# Designing a nanobody against CbpM

The target is the chaperone modulatory protein CbpM from Betaproteobacteria: MSRTPSTVVCEAVELIEGDALSVEQLARLCGVAPQWVLARVRDELLSATWRGGVCTFSATTVWRAQQMAAIERQFDADPALAALVADLSEELQRLRAELAYCRARGL

The starting nanobody, numbered sequentially along its chain: QVQLQESGGGLVQAGGSLRLSCKASGIIFRRFQFTWYRQAPGKERELVALITNGGTDATVDSVKGRFTISRDNVQNTVYLEMNNLKPEDTAVYYCNAHDGYEGLDYWGQGTQVTVSS

Predicted complex (target, then binder):
Amino acid sequence: MSRTPSTVVCEAVELIEGDALSVEQLARLCGVAPQWVLARVRDELLSATWRGGVCTFSATTVWRAQQMAAIERQFDADPALAALVADLSEELQRLRAELAYCRARGL
Amino acid sequence: QVQLQESGGGLVQAGGSLRLSCKASGIIFRRFQFTWYRQAPGKERELVALITNGGTDATVDSVKGRFTISRDNVQNTVYLEMNNLKPEDTAVYYCNAHDGYEGLDYWGQGTQVTVSS
Repeated sequence: MSRTPSTVVCEAVELIEGDALSVEQLARLCGVAPQWVLARVRDELLSATWRGGVCTFSATTVWRAQQMAAIERQFDADPALAALVADLSEELQRLRAELAYCRARGL
Repeated sequence: QVQLQESGGGLVQAGGSLRLSCKASGIIFRRFQFTWYRQAPGKERELVALITNGGTDATVDSVKGRFTISRDNVQNTVYLEMNNLKPEDTAVYYCNAHDGYEGLDYWGQGTQVTVSS
């Protein structure tokens, strides 16, 4: 498997994974237009997997995209700010998981 | 203690139907996004269907029109209704519960679905 950036949005390589969510499905799950999703992928605020010019999304991306959309709506936030909040939330989740692991091991 | 218990798997002939259930306990059910994954022998685990905490759902293209995910916030149960089953649907099906607000992620033990020709 190899990965090479596409000319437009993110690196696009023929991928081997099973089915994943489409742009249209992610947009519907988040209550946004498909163009919103594509713009956030173009600006590298959402990660996508590309297969022959078609982008797909993991289930974990749903949570991030919903959070970003909600923050943009609730606060009239710039997309970059909404993405920063999502980044901070994800880092907090990672740290909490590490702490839980350490506590289970008596560290 | 958190527990996700899948049930409803089994052996069925092609064209048949099954309804999988994922009963959750020990969590605030309404806060969780639920996902069904499946894994056939020798293959990577793949997404099948997802339902958000708000009740919006999606299914992947390979099962679109045949599988339906739903949730019952009173019974704390997520369902996967599988119709027109095909041999390629044979796999262990796993329920996943995710709460991104707290970073909580839970898995069931899986239930086997076998579709014969």

All structures and binding outcomes here are computed predictions, and none comes from an assay.

## Y101R

With Y101R in CDR3, the binder is predicted to be on par with the parent sequence, the best design so far. The tyrosine lies against target W63, whereas arginine only grazes W63 and Q93. Binder Q33 picks up contact with W63, which may compensate. The tyrosine stays.

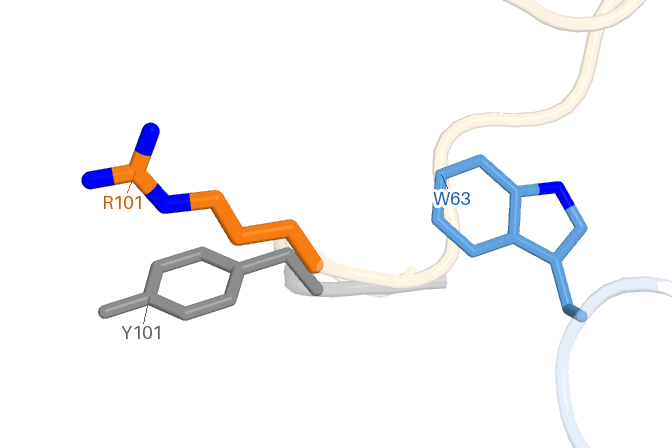
Y101R beside target W63, with the old side chain in gray, the new one in orange and the target in blue. Dashes in these pictures mark polar contacts in a single prediction; a bond that most other predictions lack is treated as absent in the text.

## Q33N

The computed verdict on Q33N, in CDR1, is greatly improved binding. Glutamine hydrogen-bonds to the backbone of target A59 and touches target V62. Asparagine, one methylene shorter, instead rests against target W63 and hydrogen-bonds to Q66.

The pose shifts: binder L50 reaches W63, while CDR3 gives up Y101's contact with that ring and G100's backbone bond to target Q93. The shorter amide probably lets the binder settle better around the tryptophan. This variant becomes the parent sequence.

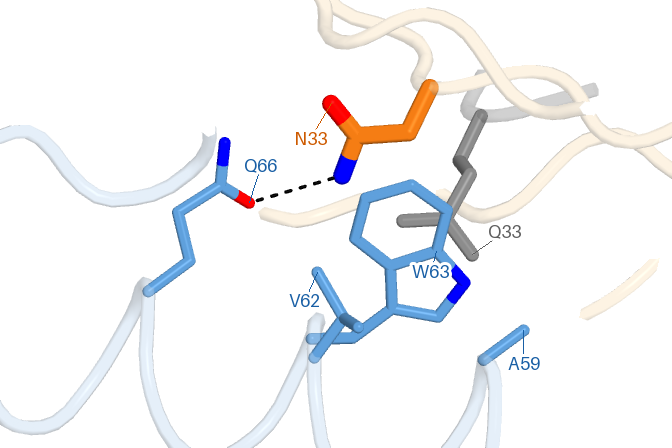
Q33N with target A59, V62, W63 and Q66.

## T52F and T56V

Swapped into CDR2, T52F and T56V are predicted to impair binding severely. Both threonines touch target L29, and T56 also meets R28. The variant has no reliable docked structure, so contacts cannot explain the loss. Both threonines stay.

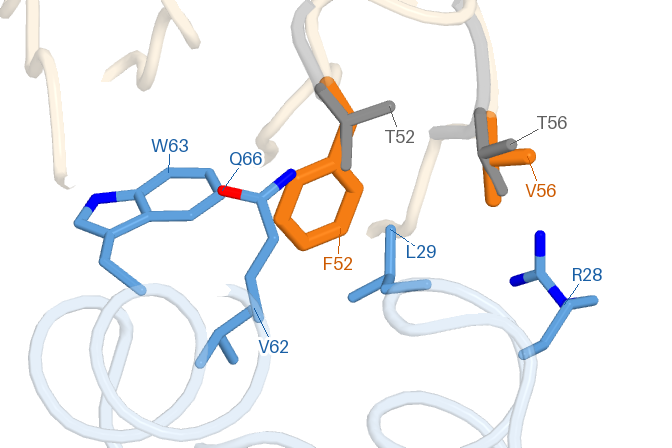
T52F and T56V laid onto the earlier pose, with target R28, L29, V62, W63 and Q66.

## T56D

With T56D alone, the nanobody is predicted to bind more loosely than the parent sequence. Threonine fits against target R28 and L29, but aspartate merely brushes L29 and forms no salt bridge with the arginine. Binder N33 also loses its bond to target Q66, and binder T52 its contact with L29. This spot seems to favor threonine's compact, partly nonpolar shape over a complementary charge, and T56 is retained.

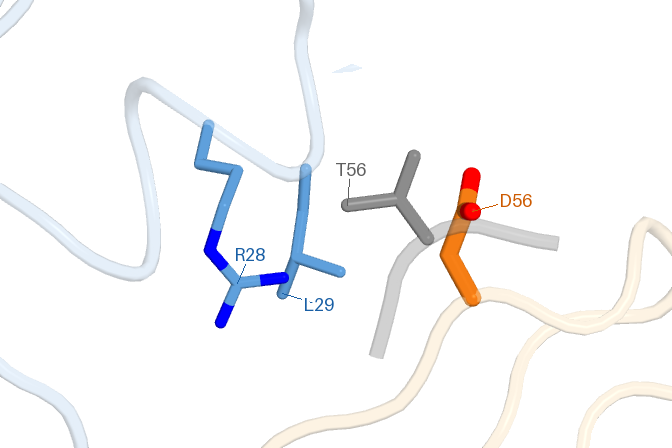
T56D with target R28 and L29.

## I51Y and T56Y

With I51Y and T56Y in CDR2, the nanobody is expected to be a much poorer binder. Y56 preserves the contacts with target R28 and L29. I51 only skims target W63, and Y51 finds no stable partner, while neighboring binder L50 loses target A59. Added bulk may disturb that region, though neither tyrosine can be singled out. The pair is dropped.

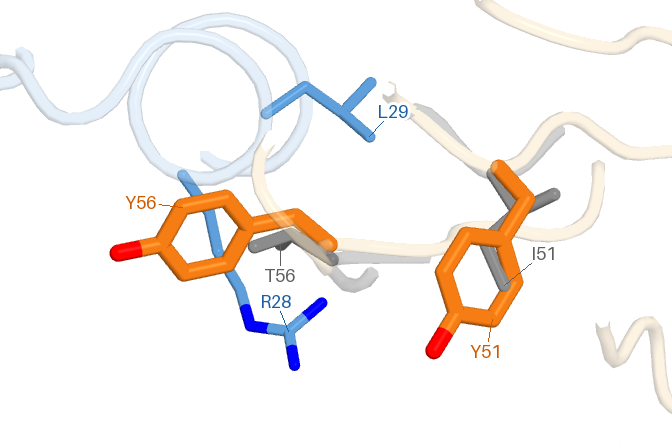
T56Y and I51Y with target R28 and L29.

## T56N

The prediction for T56N is sharply reduced binding. The nanobody docks differently, with N56 against target W50 instead of R28 and L29. Like aspartate, asparagine lacks threonine's branching methyl group, which may help hold CDR2 in place. The parent sequence stands.

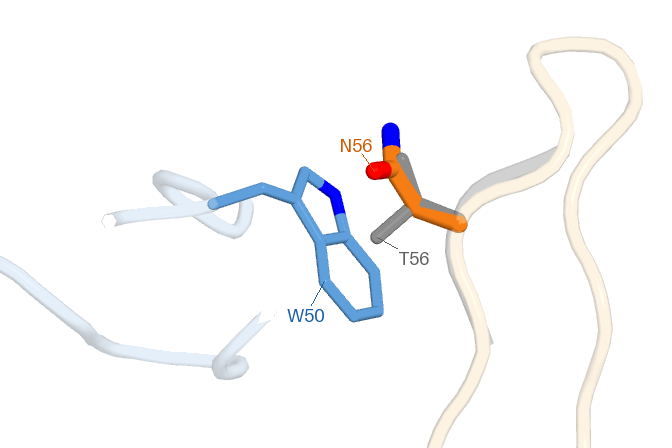
T56N and target W50, with the old binder laid onto the new pose.

## T35F and H98I

Introducing T35F in CDR1 and H98I in CDR3 is expected to weaken binding greatly. T35 sits just within reach of target A59 and W63, and H98 lies against W63. No dependable pose emerges, so crowding around the tryptophan is only a guess. Neither substitution is kept.

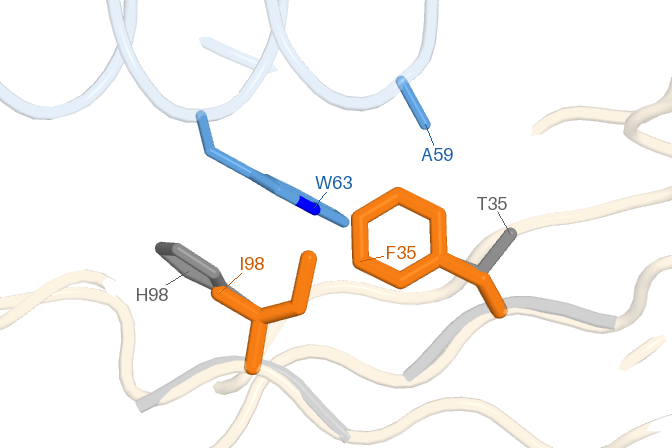
H98I and T35F laid onto the earlier pose, with target A59 and W63.

## N33M and H98E

The variant with N33M and H98E is modelled as far looser than the parent sequence. Both original residues contact target W63, and N33 bonds to Q66. Methionine cannot reproduce that amide bond, and glutamate replaces a ring with a negative charge. Either could hurt, but the model cannot place this variant with confidence, and it is discarded.

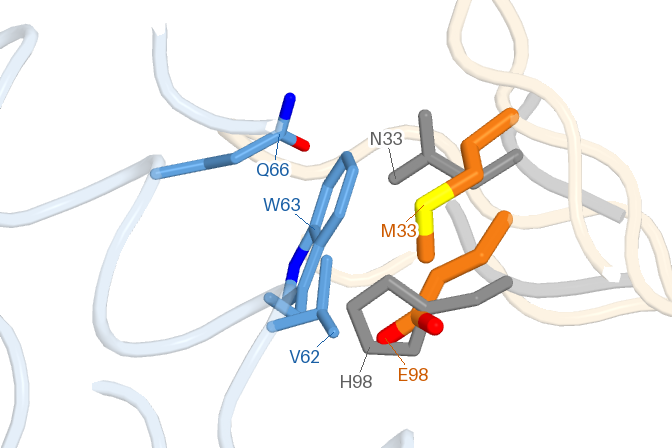
N33M and H98E with target V62, W63 and Q66.

## T52N and G103H

T52N in CDR2 with G103H in CDR3 is predicted to make a better binder. Where threonine simply touches target L29, asparagine also hydrogen-bonds to its backbone, contacts W63 and bonds to Q66. An amide can both donate and accept hydrogen bonds, which suits this bridging role.

G103 hardly reaches target Q93, whereas histidine contacts Q67, S89 and Q93, bonding to Q67 and, through a backbone hydrogen bond, to Q93. Binder A58 loses target L29. The gain cannot be divided between the substitutions, and both enter the parent sequence.

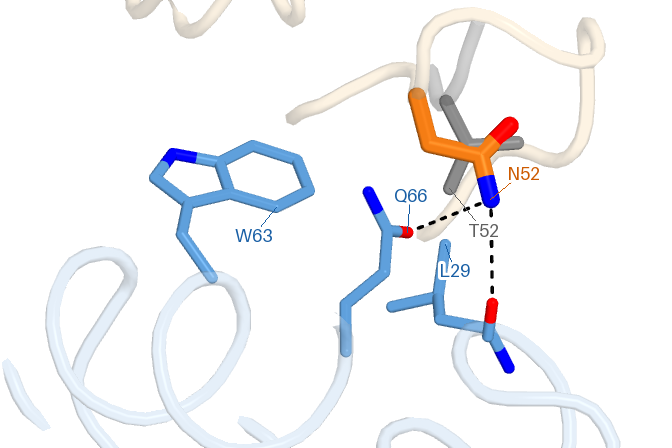
T52N with target L29, W63 and Q66.

## N52L and D57I

For N52L and D57I in CDR2, the computed result is much weaker binding. Leucine still touches target L29 and W63 but forfeits both of asparagine's hydrogen bonds. I57 loses aspartate's backbone bond to target R28 and only grazes R28 and L29.

The pose shifts, separating binder N33 from target Q66 and binder L50 from target L21 and A59. Nonpolar contact appears to be a poor replacement for these polar links, so the pair is rejected.

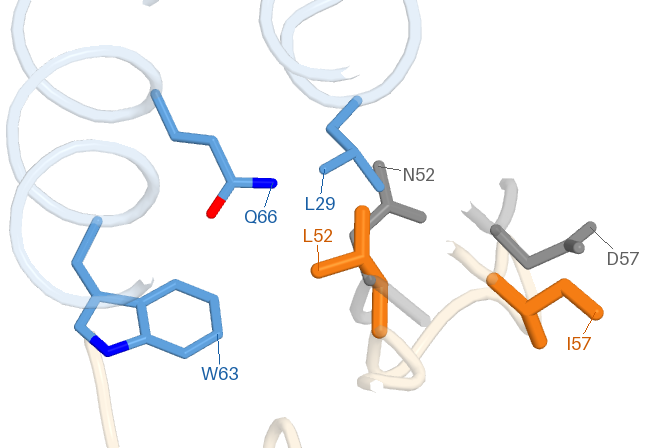
N52L and D57I with target L29, W63 and Q66.

## G100S and H103G

In CDR3, G100S and H103G together are predicted to boost binding. G100 scarcely meets target Q67, while serine rests against it and makes a backbone hydrogen bond with S89. Restoring G103 surrenders the histidine's bonds, leaving faint contacts with target S89, L92, Q93 and R96.

Binder E102 gains a backbone bond to R96 and binder D105 reaches Q93, although framework E46 comes near the like-charged target D19. Serine may take over the histidine's role while glycine lets the loop adjust. This becomes the parent sequence.

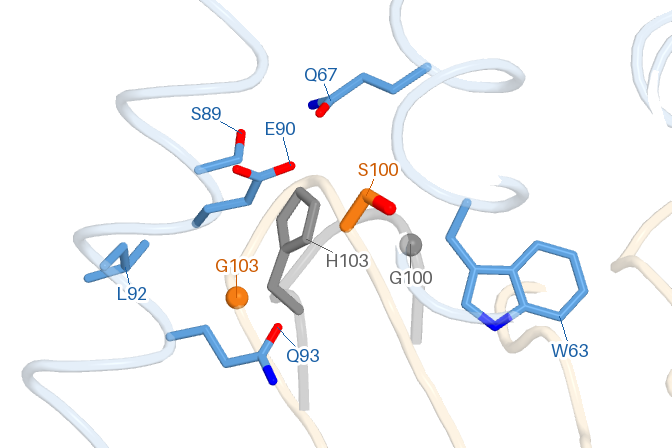
H103G and G100S with target W63, Q67, S89, E90, L92 and Q93.

## T56D and D105R

Combining T56D with D105R in CDR3 is expected to loosen binding considerably. D56 again withdraws from target R28 and L29, and R105 trades aspartate's contact with target Q93 for glancing ones with T60 and Q93. Binder N52, S100 and E102 lose their bonds to target Q66, S89 and R96, respectively. New bonds from binder T35 to target W63 and binder N53 to Q66 evidently fall short. The parent sequence is unchanged.

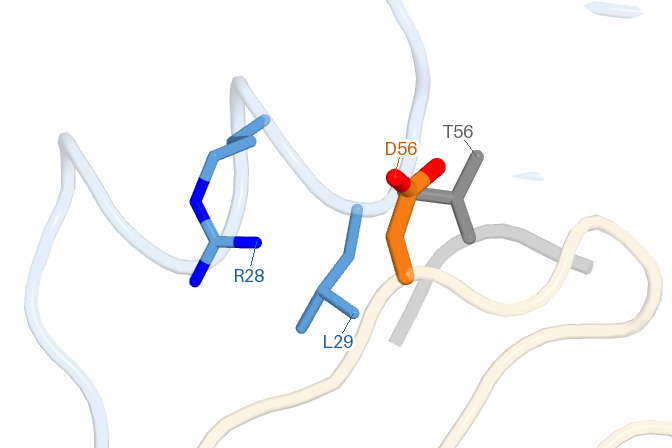
T56D with target R28 and L29.

## A58W and E102V

A58W in CDR2 with E102V in CDR3 is predicted to give a far poorer binder. Tryptophan keeps alanine's contacts with target L21 and Q25 and adds a hydrogen bond to Q25. Position 102 switches its backbone bond from target R96 to S89.

Binder L47 moves from target L21 to A59, N53 replaces N52 as the partner of target Q66, and binder Y101 gains a backbone bond to Q67. This rearrangement may cost more than the new bonds return, and the variant is set aside.

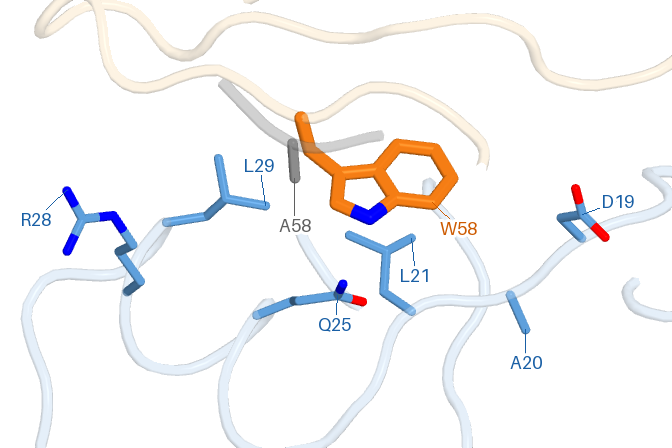
A58W with target D19, A20, L21, Q25, R28 and L29.

## T35K

The modelled verdict on T35K is greatly reduced binding. Lysine makes fuller contact with target W63 than threonine does, but the pose shifts. Binder L50 loses target L21 and A59, and binder A58 loses target Q25. A large side chain here probably wedges the surfaces apart, which would also fit the earlier variant containing T35F. T35 remains.

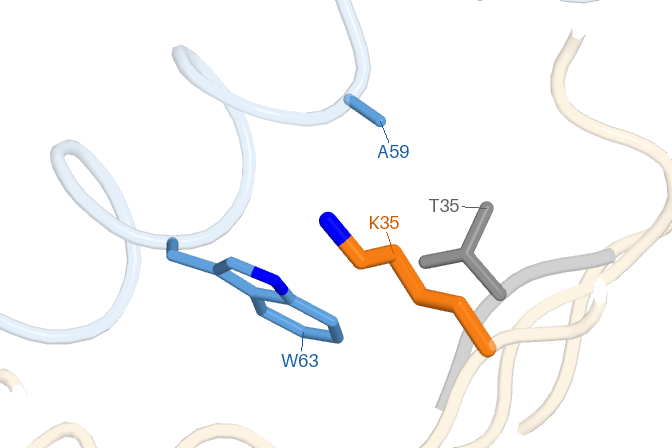
T35K with target A59 and W63.

## D105S

Placed in the parent sequence, D105S is predicted to leave binding about the same. Serine touches target Q93 just as aspartate does, suggesting that this contact needs no negative charge. D105 is kept.

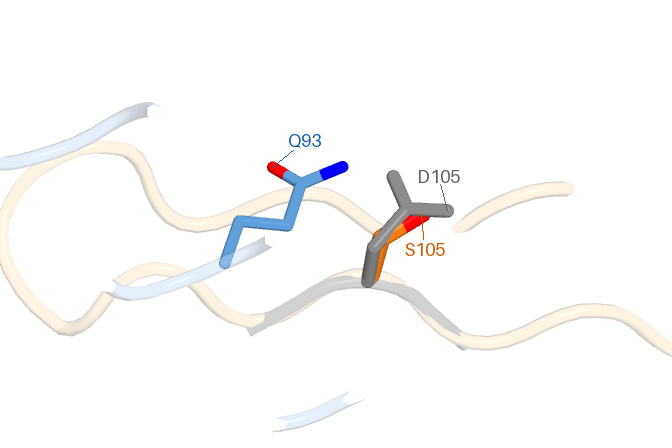
D105S with target Q93.

## T59I and S100L

The variant with T59I in CDR2 and S100L in CDR3 is computed to be much looser than the parent sequence. I59 retains the backbone bond to target Q25. L100 moves from target Q67 to Q66 and loses the bond to S89. Binder N52 cedes Q66 to N53, and E102 releases target R96. The changes suggest that leucine fits this polar site badly, though it is not tested alone. Neither substitution carries forward.

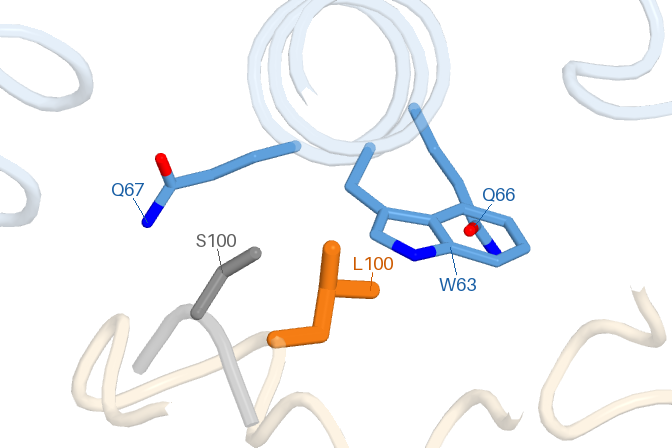
S100L with target W63, Q66 and Q67.

## A58N and G103Q

With A58N and G103Q, the nanobody is expected to bind far more poorly. A58 nestles against target L21 and Q25, while G103 lightly skirts S89, L92, Q93 and R96. Both replacements are larger and more polar, but without a trustworthy pose the cause is unresolved. The parent sequence stands.

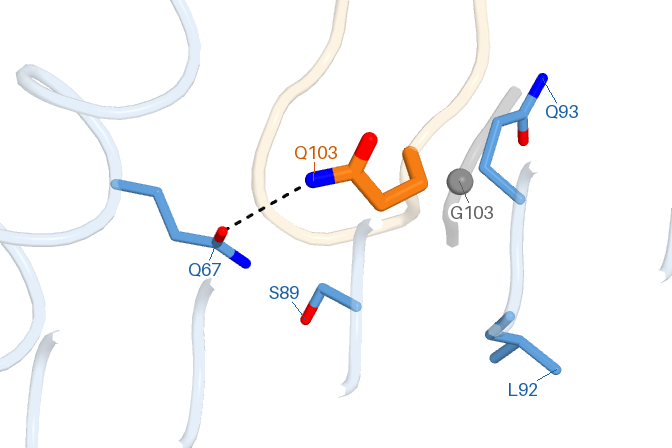
G103Q with target Q67, S89, L92 and Q93.

## The final design

The best design carries Q33N, T52N and G100S. It has a confidently modelled interface and is predicted to bind far better than the start.

Its sequence is: QVQLQESGGGLVQAGGSLRLSCKASGIIFRRFNFTWYRQAPGKERELVALINNGGTDATVDSVKGRFTISRDNVQNTVYLEMNNLKPEDTAVYYCNAHDSYEGLDYWGQGTQVTVSS

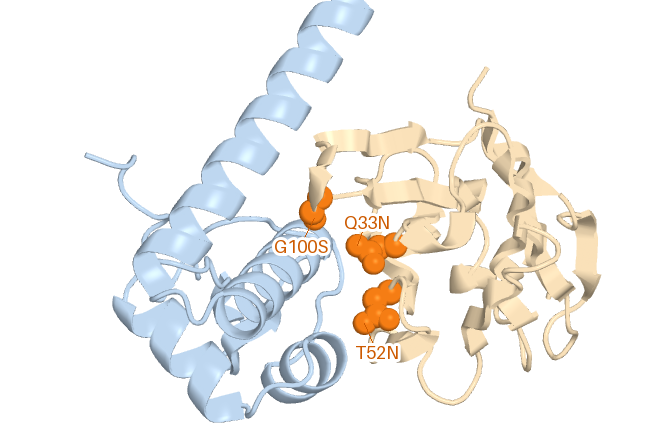
The final complex, with the target in pale blue, the binder in pale orange and the changed side chains as orange spheres.

## What CbpM wants from a binder

The predictions favor short amides at binder positions 33 and 52, both touching target W63 and hydrogen-bonding to Q66. Q33N has the clearest support because it is tested alone. Binder H98 also contacts W63, and binder L50 supplies a hydrophobic center against target L21, L29, A59, V62 and W63.

Around that center, the models favor threonine at binder position 56, against target R28 and L29, and small residues at 35 and 58. In CDR3 they favor S100, in combination with G103, with backbone bonds from S100 to target S89 and from E102 to target R96. Position 105 accepts aspartate or serine, and position 101 tolerates arginine in the starting design.

The changes to avoid, by these predictions, are lysine at 35, aspartate or asparagine at 56 and, on the weaker evidence of paired substitutions, hydrophobic replacements for N33, N52 or S100. A new contact is worth little if it displaces the ones around it.